The target is PTS lactose/cellobiose transporter subunit IIA from Peptostreptococcaceae.

Target sequence: MSKAKELIIESKNTIQNAHKYQTELIQNEAMGNKTEMSVILVHSQDHLMDAINFQQLAEEFIDVYERLEKIESKLY

Starting minibinder sequence: SPTEEKLYNAIQASFIAEVKVYAAAAALVDEELGELAEEVVEEMERIAEEEDDEEEILRKMMELLSKLGF

Computed backbone of the complex, before any changes:
């Protein structure tokens, strides 16, 4: 359980970094420095969106499992 | 170039982020799968630090993603 929490914290930081880099590309385009679009860039954005959504679900699953462990420990 | 560097950073960080989330979720339900996913993350981070050829880094990361079924 503590390992999963540690990995969730690390994943949030990695998502923030990836989002920062994607935002910088958008800001550069707004300043006139367009990035050439590529299939691999689009594919990486798909992975980032999946990571964002999955990370939110994983946090909720951790909360549920922690509550179950506490309830079960009180029953025995 | 600075613009190309930002592009490669965005792509690399996005790939790493998904596997880290996958490893976190896997660690909850399947210890072996969680350990496998962590090994993949460590290898991706190693490649990003050790390789200088950005296109080769991406190629190797795509291979690692496919090992997990991505």
């Amino acid at each position: 359980m503590s390992k999963a929490k540690e990995l969730i914290i690390e994943s949030k930081n990695t998502i923030q970094n990836a989002h920062k880099y994607q935002t910088e590309l958008i800001q550069n385009e707004a300043m006139g420095n367009k990035t050439e679009m590529s299939v691999i860039l689009v594919h990486s954005q798909d992975h980032l969106m999946d990571a964002i959504n999955f990370q939110q679900l994983a946090e909720e699953f951790i909360d549920v499992y922690e509550r179950l462990e506490k309830i079960e420990s009180k029953l025995y | 170039s600075p613009t190309e560097e930002k592009l490669y950073n965005a792509i690399q960080a996005s790939f790493i982020a998904e596997v880290k989330v996958y490893a976190a979720a896997a660690a909850l339900v399947d210890e072996e799968l969680g350990e496998l996913a962590e090994e993949v993350v460590e290898e991706m981070e190693r490649i990003a630090e050790e390789e200088d050829d950005e296109e080769e880094i991406l190629r190797k990361m795509m291979e690692l993603l496919s090992k997990l079924g991505f």

All structures and binding changes here are computed by a model rather than measured.

## F15L

Given F15L, predicted binding stays about level. Binder Phe15 rests against target His43, Ser44 and His47, and leucine keeps all but His43, suggesting that a smaller hydrophobic side chain suffices. The starting design remains the parent sequence, from which the next mutant is built.

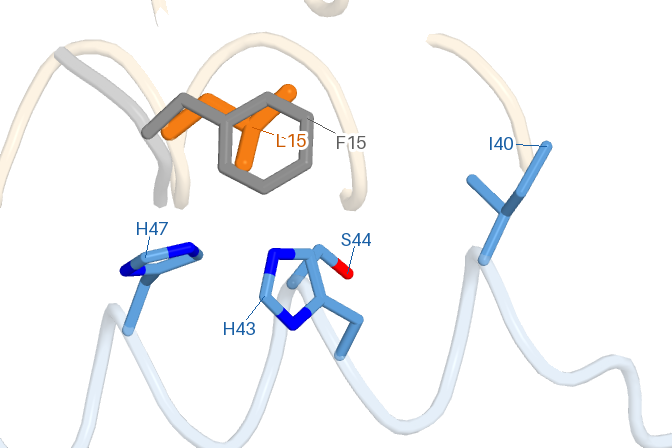
F15L, with the old side chain in gray, the new one in orange, and target Ile40, His43, Ser44 and His47 in blue. Here and below, any dashes link polar atoms that lie close in one sampled model; a bond that most other predictions lack is treated as absent in the text.

## K20E

K20E modifies the binder, and its modelled affinity holds roughly steady. Glutamate keeps the lysine's contact with target Ser11 and hydrogen bond to Thr14, which may explain why sitting near the target's like-charged Glu10 is tolerated. The replacement is not kept.

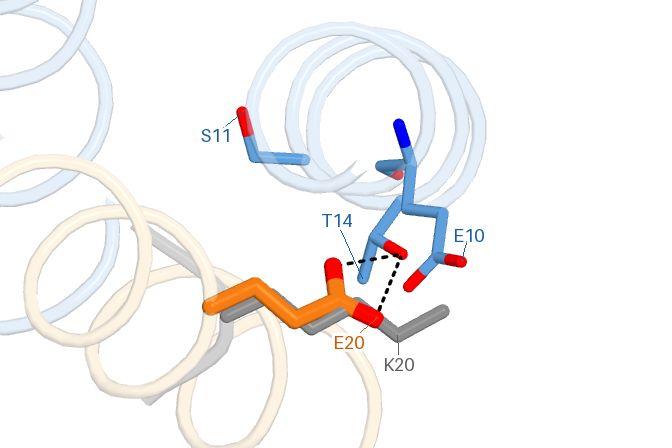
K20E beside target Glu10, Ser11 and Thr14.

## L7K

If L7K is made, binding is likely to be better. Like leucine, lysine lies against target Thr35 and Leu41, but it adds a hydrogen bond to the Glu36 backbone. A hydrocarbon stem with a polar tip seems to suit this junction of loop and helix. This mutant becomes the parent sequence.

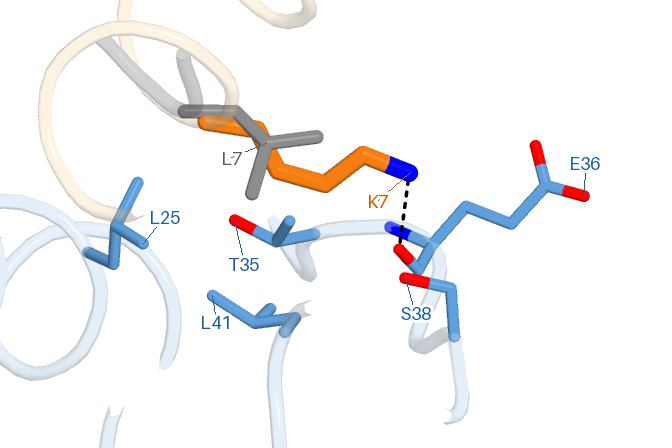
L7K with target Thr35, Glu36 and Leu41.

## E18K

With E18K, binding is expected to increase over the parent sequence. Binder Glu18 sits close to the negative charge of target Asp50. Lysine turns that probable repulsion into a salt bridge while still touching target His47, which plausibly explains the gain. E18K is carried forward.

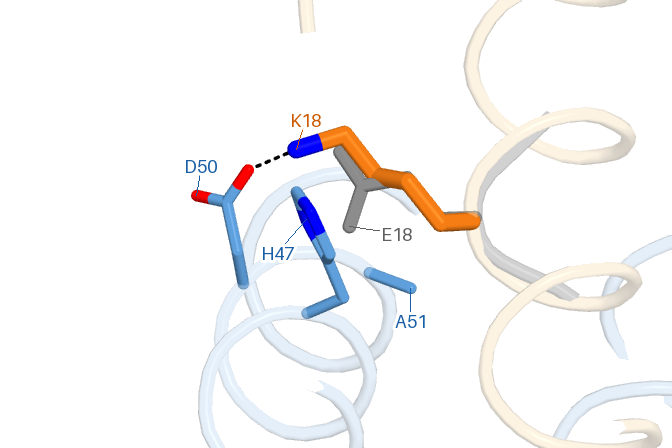
E18K near target His47, Asp50 and Ala51.

## A13G and L65A

Once A13G and L65A are in the sequence, predicted affinity is much lower. Binder Ala13 nestles against target Ala18 and Tyr21, whereas glycine only grazes Ala18. Binder position 65 loses its faint contact with target His47. Lost packing and a more flexible helix could both contribute, and neither replacement is kept.

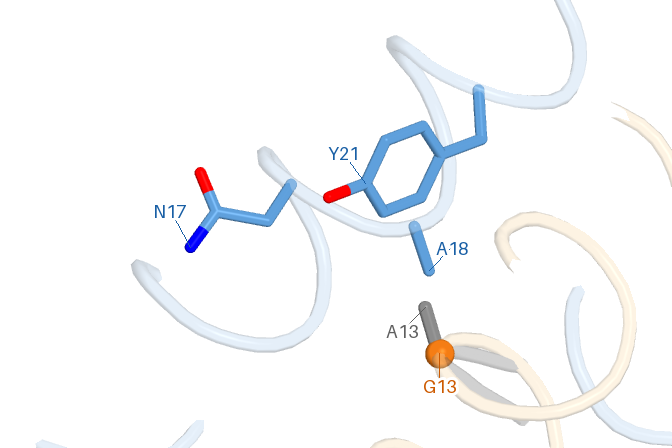
A13G with target Asn17, Ala18 and Tyr21.

## A24L and L65M

Built from the parent sequence, the mutant with A24L and L65M is predicted to be the stronger binder. Binder Leu24 keeps alanine's contacts with target Leu7 and Ile8 and also reaches Ala4, Phe54 and Ala58. Binder Met65 settles against target His47, which leucine only brushed. Fuller packing at either site may be responsible, and both replacements are kept.

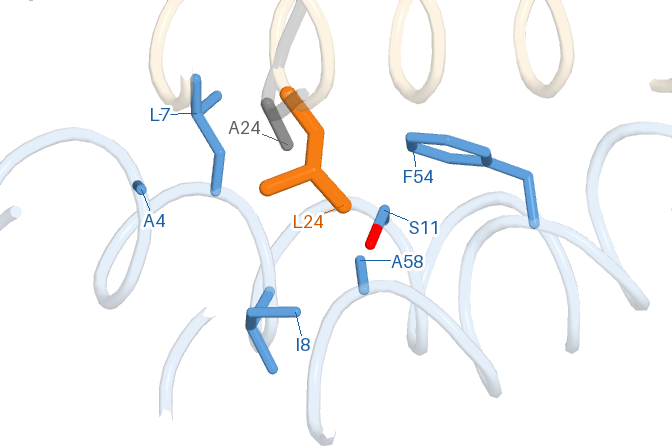
A24L among target Ala4, Leu7, Ile8, Phe54 and Ala58.

## A48E

Computed binding, given A48E, stays about level. Neither side chain at this position on the binder's second helix makes lasting contact with the target, so little effect is unsurprising. The parent sequence stands.

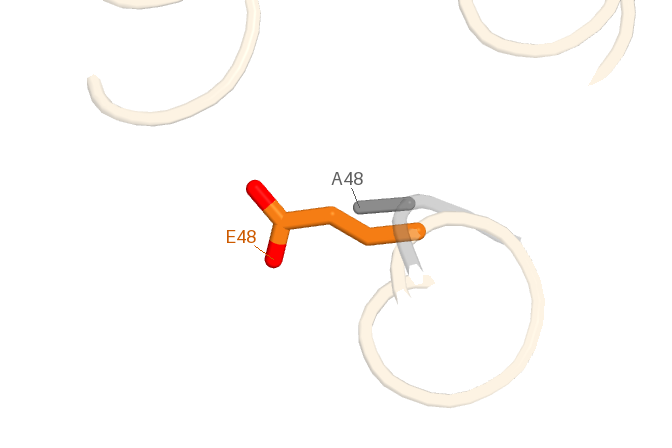
A48E, with no target residue close enough to draw.

## A17N

The binder is altered by A17N, and its predicted affinity falls. Asparagine keeps alanine's contacts with target Thr14 and Ile15, adding Ala18 and a hydrogen bond to the Ile15 backbone. However, binder Lys20 loses a salt bridge to target Glu10, and burying a larger, polar group may cost more than the bond returns. Alanine stays.

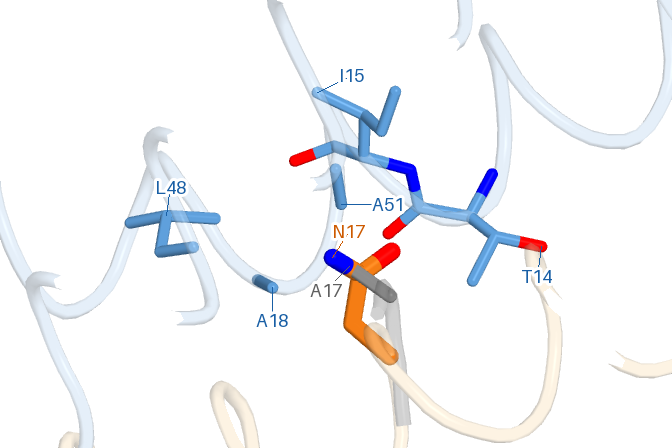
A17N beside target Thr14, Ile15 and Ala18.

## A13D and K18E

If A13D and K18E are made, binding is likely to be far poorer. Binder Asp13 loses contact with target Tyr21 and sets a charge against nonpolar Ala18. Binder Glu18 again faces target Asp50 with a like charge. Undoing that salt bridge probably hurts, though the aspartate's share is unknown. Both are dropped.

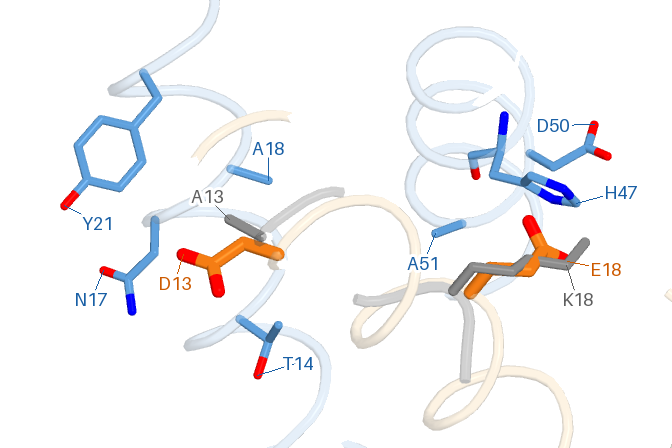
A13D and K18E with target Ala18, Tyr21, His47 and Asp50.

## T3N and A10M

With T3N and A10M, binding is expected to increase. Binder Thr3 scarcely reaches target Asn33, while asparagine hydrogen-bonds to that residue's backbone and to target Asn28, and touches Leu25. Binder Met10 extends alanine's contacts with target Tyr21 and Leu25 to Gln22, Leu41 and Gln45. Either the polar bonds or the packing could explain the gain, and both replacements join the parent sequence.

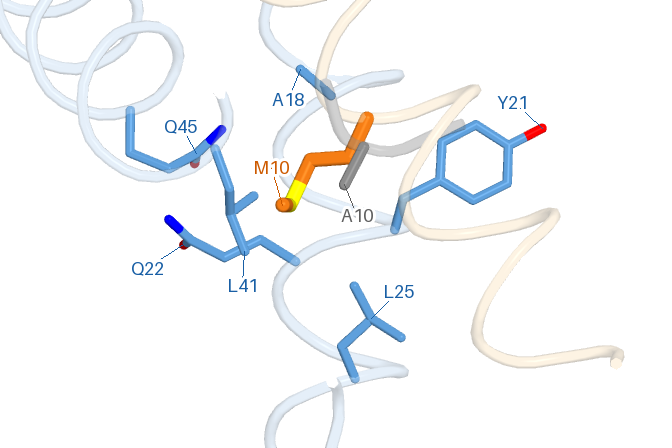
A10M among target Tyr21, Gln22, Leu25, Leu41 and Gln45.

## M65G

Once M65G is in place, modelled affinity is lower. Glycine gives up methionine's contact with target His47, and binder Phe15 loses target Ile40 and His43. Methionine appears to support this patch, though glycine may also loosen the binder's third helix. The mutant is set aside.

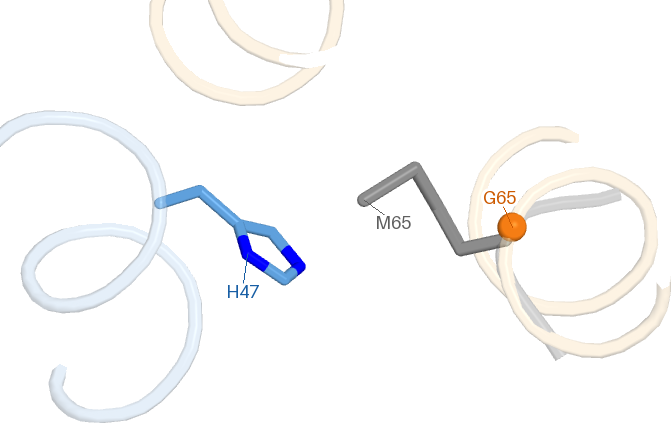
M65G next to target His47.

## A13G and F15E

The mutant carrying A13G and F15E is predicted to bind more weakly than the parent sequence. Binder Gly13 only skims target Ala18, where alanine sat snugly. Binder Glu15 gains a hydrogen bond to target His47 but forfeits phenylalanine's contacts with Ile40 and His43. Reduced nonpolar packing at either site may matter, and neither replacement is kept.

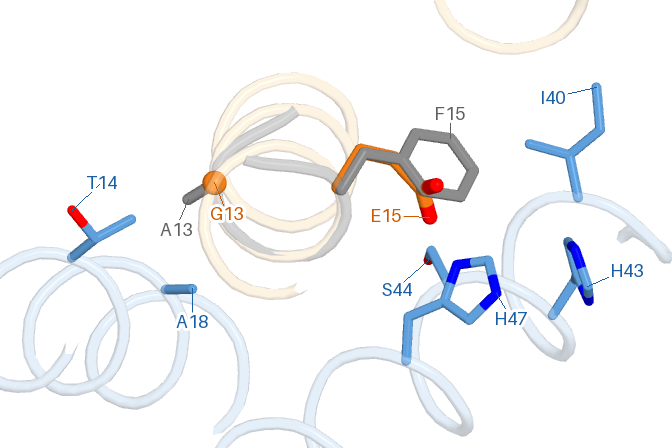
A13G and F15E with target Ala18, Ile40, His43 and His47.

## S14E

Given S14E, predicted binding drops sharply. Binder Ser14 touches target Ser44 and hydrogen-bonds to Gln45. Glutamate bonds to both and reaches target Leu48, but its bulk and charge are probably costly where the helices lie so close. Serine stays.

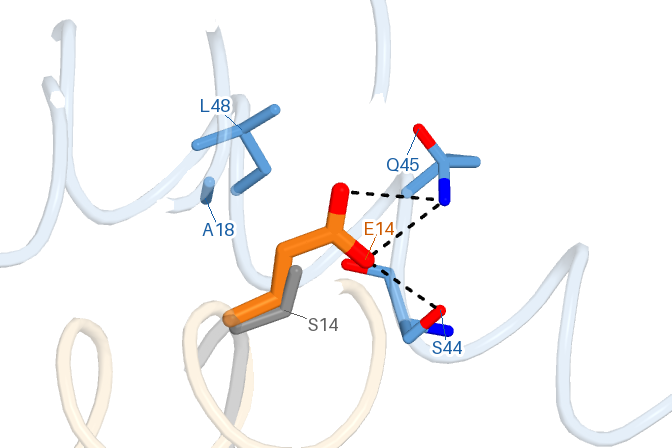
S14E near target Ser44, Gln45 and Leu48.

## L24S

L24S modifies the binder, and its computed affinity falls. Serine still touches target Ala4, Leu7 and Ile8 but falls short of Phe54 and Ala58. This supports the idea that the hydrophobic patch needs leucine's reach, and the parent sequence is unchanged.

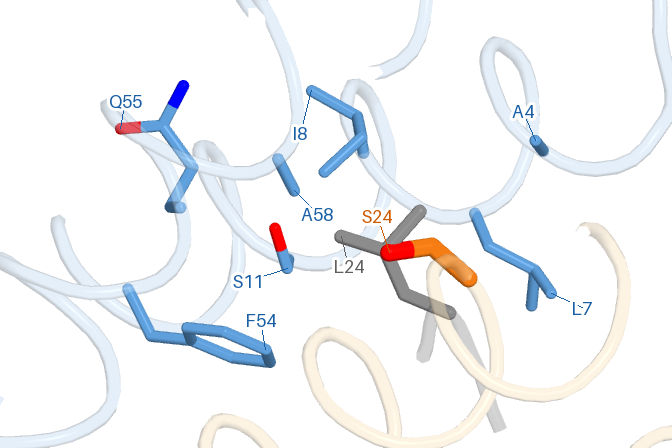
L24S among target Ala4, Leu7, Ile8, Phe54 and Ala58.

## A13R and S14P

If A13R and S14P are made, binding is likely to be much poorer. Arginine spreads beyond target Ala18 to Thr14 and Asn17. Proline lacks serine's hydrogen bond to target Gln45 and may distort the helix, and binder Asn3 loses its hold on target Leu25, Asn28 and Asn33. The replacements' effects cannot be separated, and both are discarded.

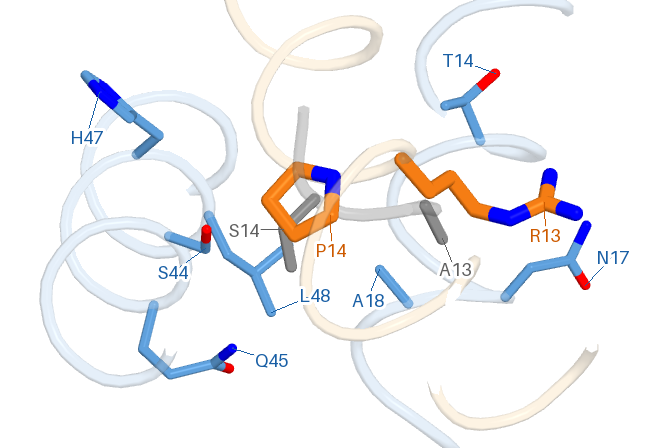
A13R and S14P with target Thr14, Asn17, Ala18, Ser44 and Gln45.

## M10Y and I16Y

With M10Y and I16Y, binding is expected to decrease. Compared with methionine, binder Tyr10 adds contacts with target Ala18 and Leu48 and hydrogen bonds to Gln22 and Gln45. Binder Tyr16 touches target Thr14, as isoleucine does. These contacts do not explain the decline, and the parent sequence stands.

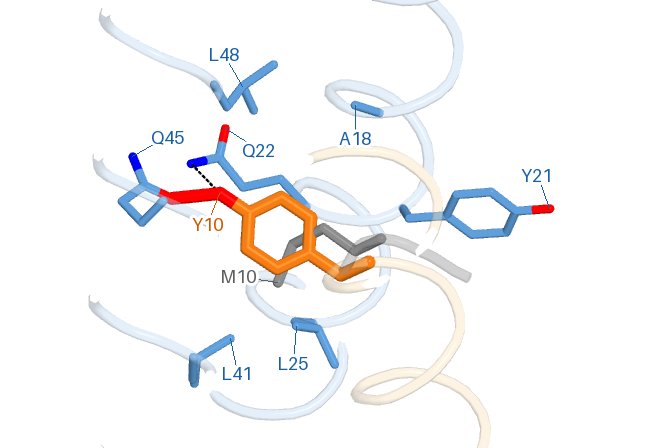
M10Y among target Ala18, Tyr21, Gln22, Gln45 and Leu48.

## S14H

Once S14H is in the sequence, predicted affinity is far lower. Histidine trades serine's hydrogen bond to target Gln45 for one to the Ser44 backbone, and meets target Ala18 and Leu48. As with glutamate, the site seems too tight for the larger side chain. Serine is retained.

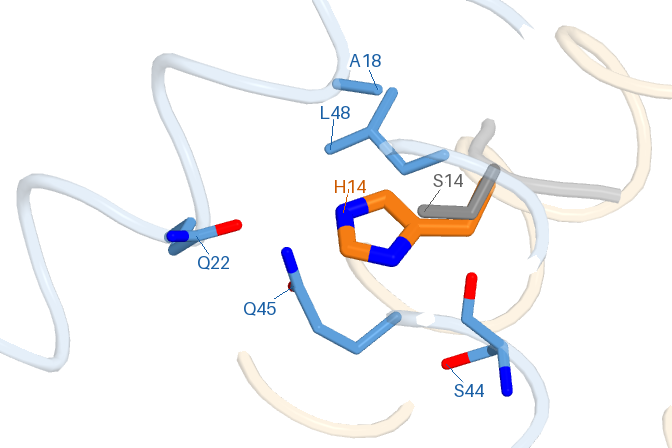
S14H beside target Ala18, Ser44, Gln45 and Leu48.

## A25Y and A27V

The mutant with A25Y and A27V is modelled as neither clearly stronger nor weaker. Binder Tyr25 adds hydrogen bonds to the backbone of target Phe54 and Ala58, and binder Val27 gains target Leu7. Binder Leu24 and Leu28 lose target Phe54, perhaps cancelling any benefit. Neither replacement is adopted.

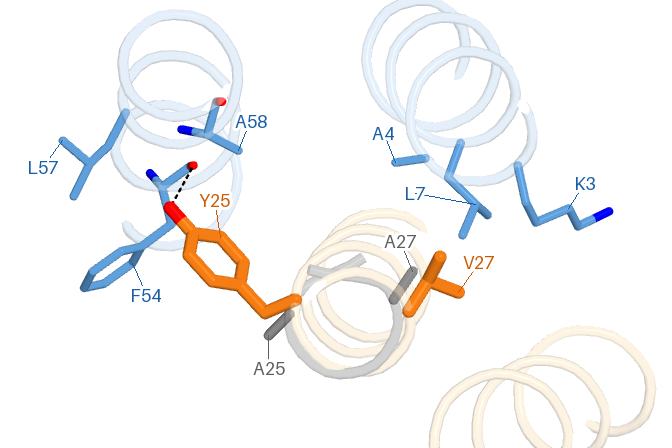
A25Y and A27V with target Lys3, Ala4, Leu7, Phe54 and Ala58.

## I11Y and A25L

Given I11Y and A25L, predicted binding drops steeply. Binder Tyr11 gives up isoleucine's contact with target Leu41 and reaches Ile40, His43 and His47, while binder Leu25 adds target Ala58. Binder Asn3 loses its hydrogen bonds to the target, hinting that extra bulk at either site shifts the helix. Neither replacement is kept.

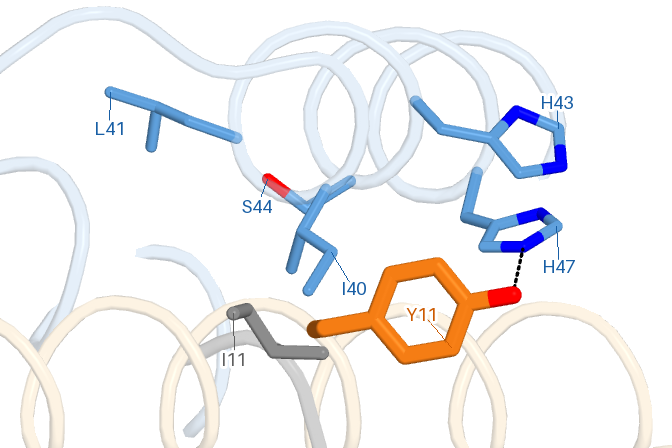
I11Y near target Ile40, Leu41, His43, Ser44 and His47.

## The resulting design

The best design carries T3N, L7K, A10M, E18K, A24L and L65M. It is predicted to bind far better than the start, with a confidently modelled interface.

Final sequence: SPNEEKKYNMIQASFIAKVKVYALAAALVDEELGELAEEVVEEMERIAEEEDDEEEILRKMMELMSKLGF

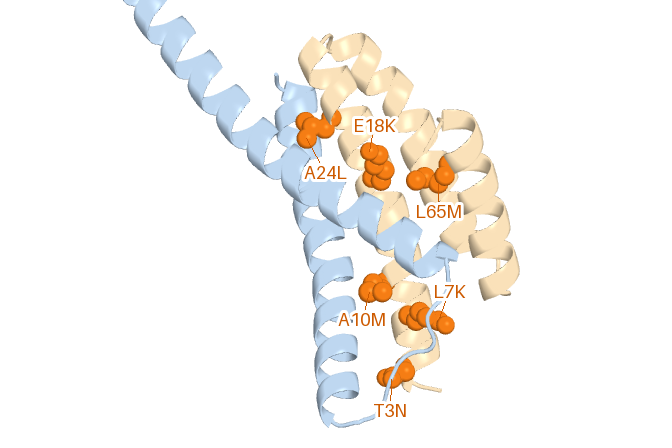
The final complex, with the target in pale blue, the binder in pale orange, and side chains that differ from the start as orange spheres.

## What the predictions favor

The binder's first helix carries most of the interface. The clearest preferences are lysine at binder position 7, reaching the backbone of target Glu36, and a positive charge at position 18, facing target Asp50. The predictions also favor sizeable hydrophobic side chains at binder position 24, by target Phe54 and Ala58, and at position 65, on target His47. Binder Asn3 and Met10 are favored as a pair, supplying hydrogen bonds and packing around target Leu25. Binder position 15 accepts phenylalanine or leucine.

Where the helices lie close, the predictions favor small residues, namely binder Ser14 and Ala17, and disfavor larger polar ones even when they add contacts. They also disfavor an acid at binder position 18 and short side chains at 24 or 65. Keeping binder Ile11 and Ala13 looks prudent, although their replacements appear only in double mutants.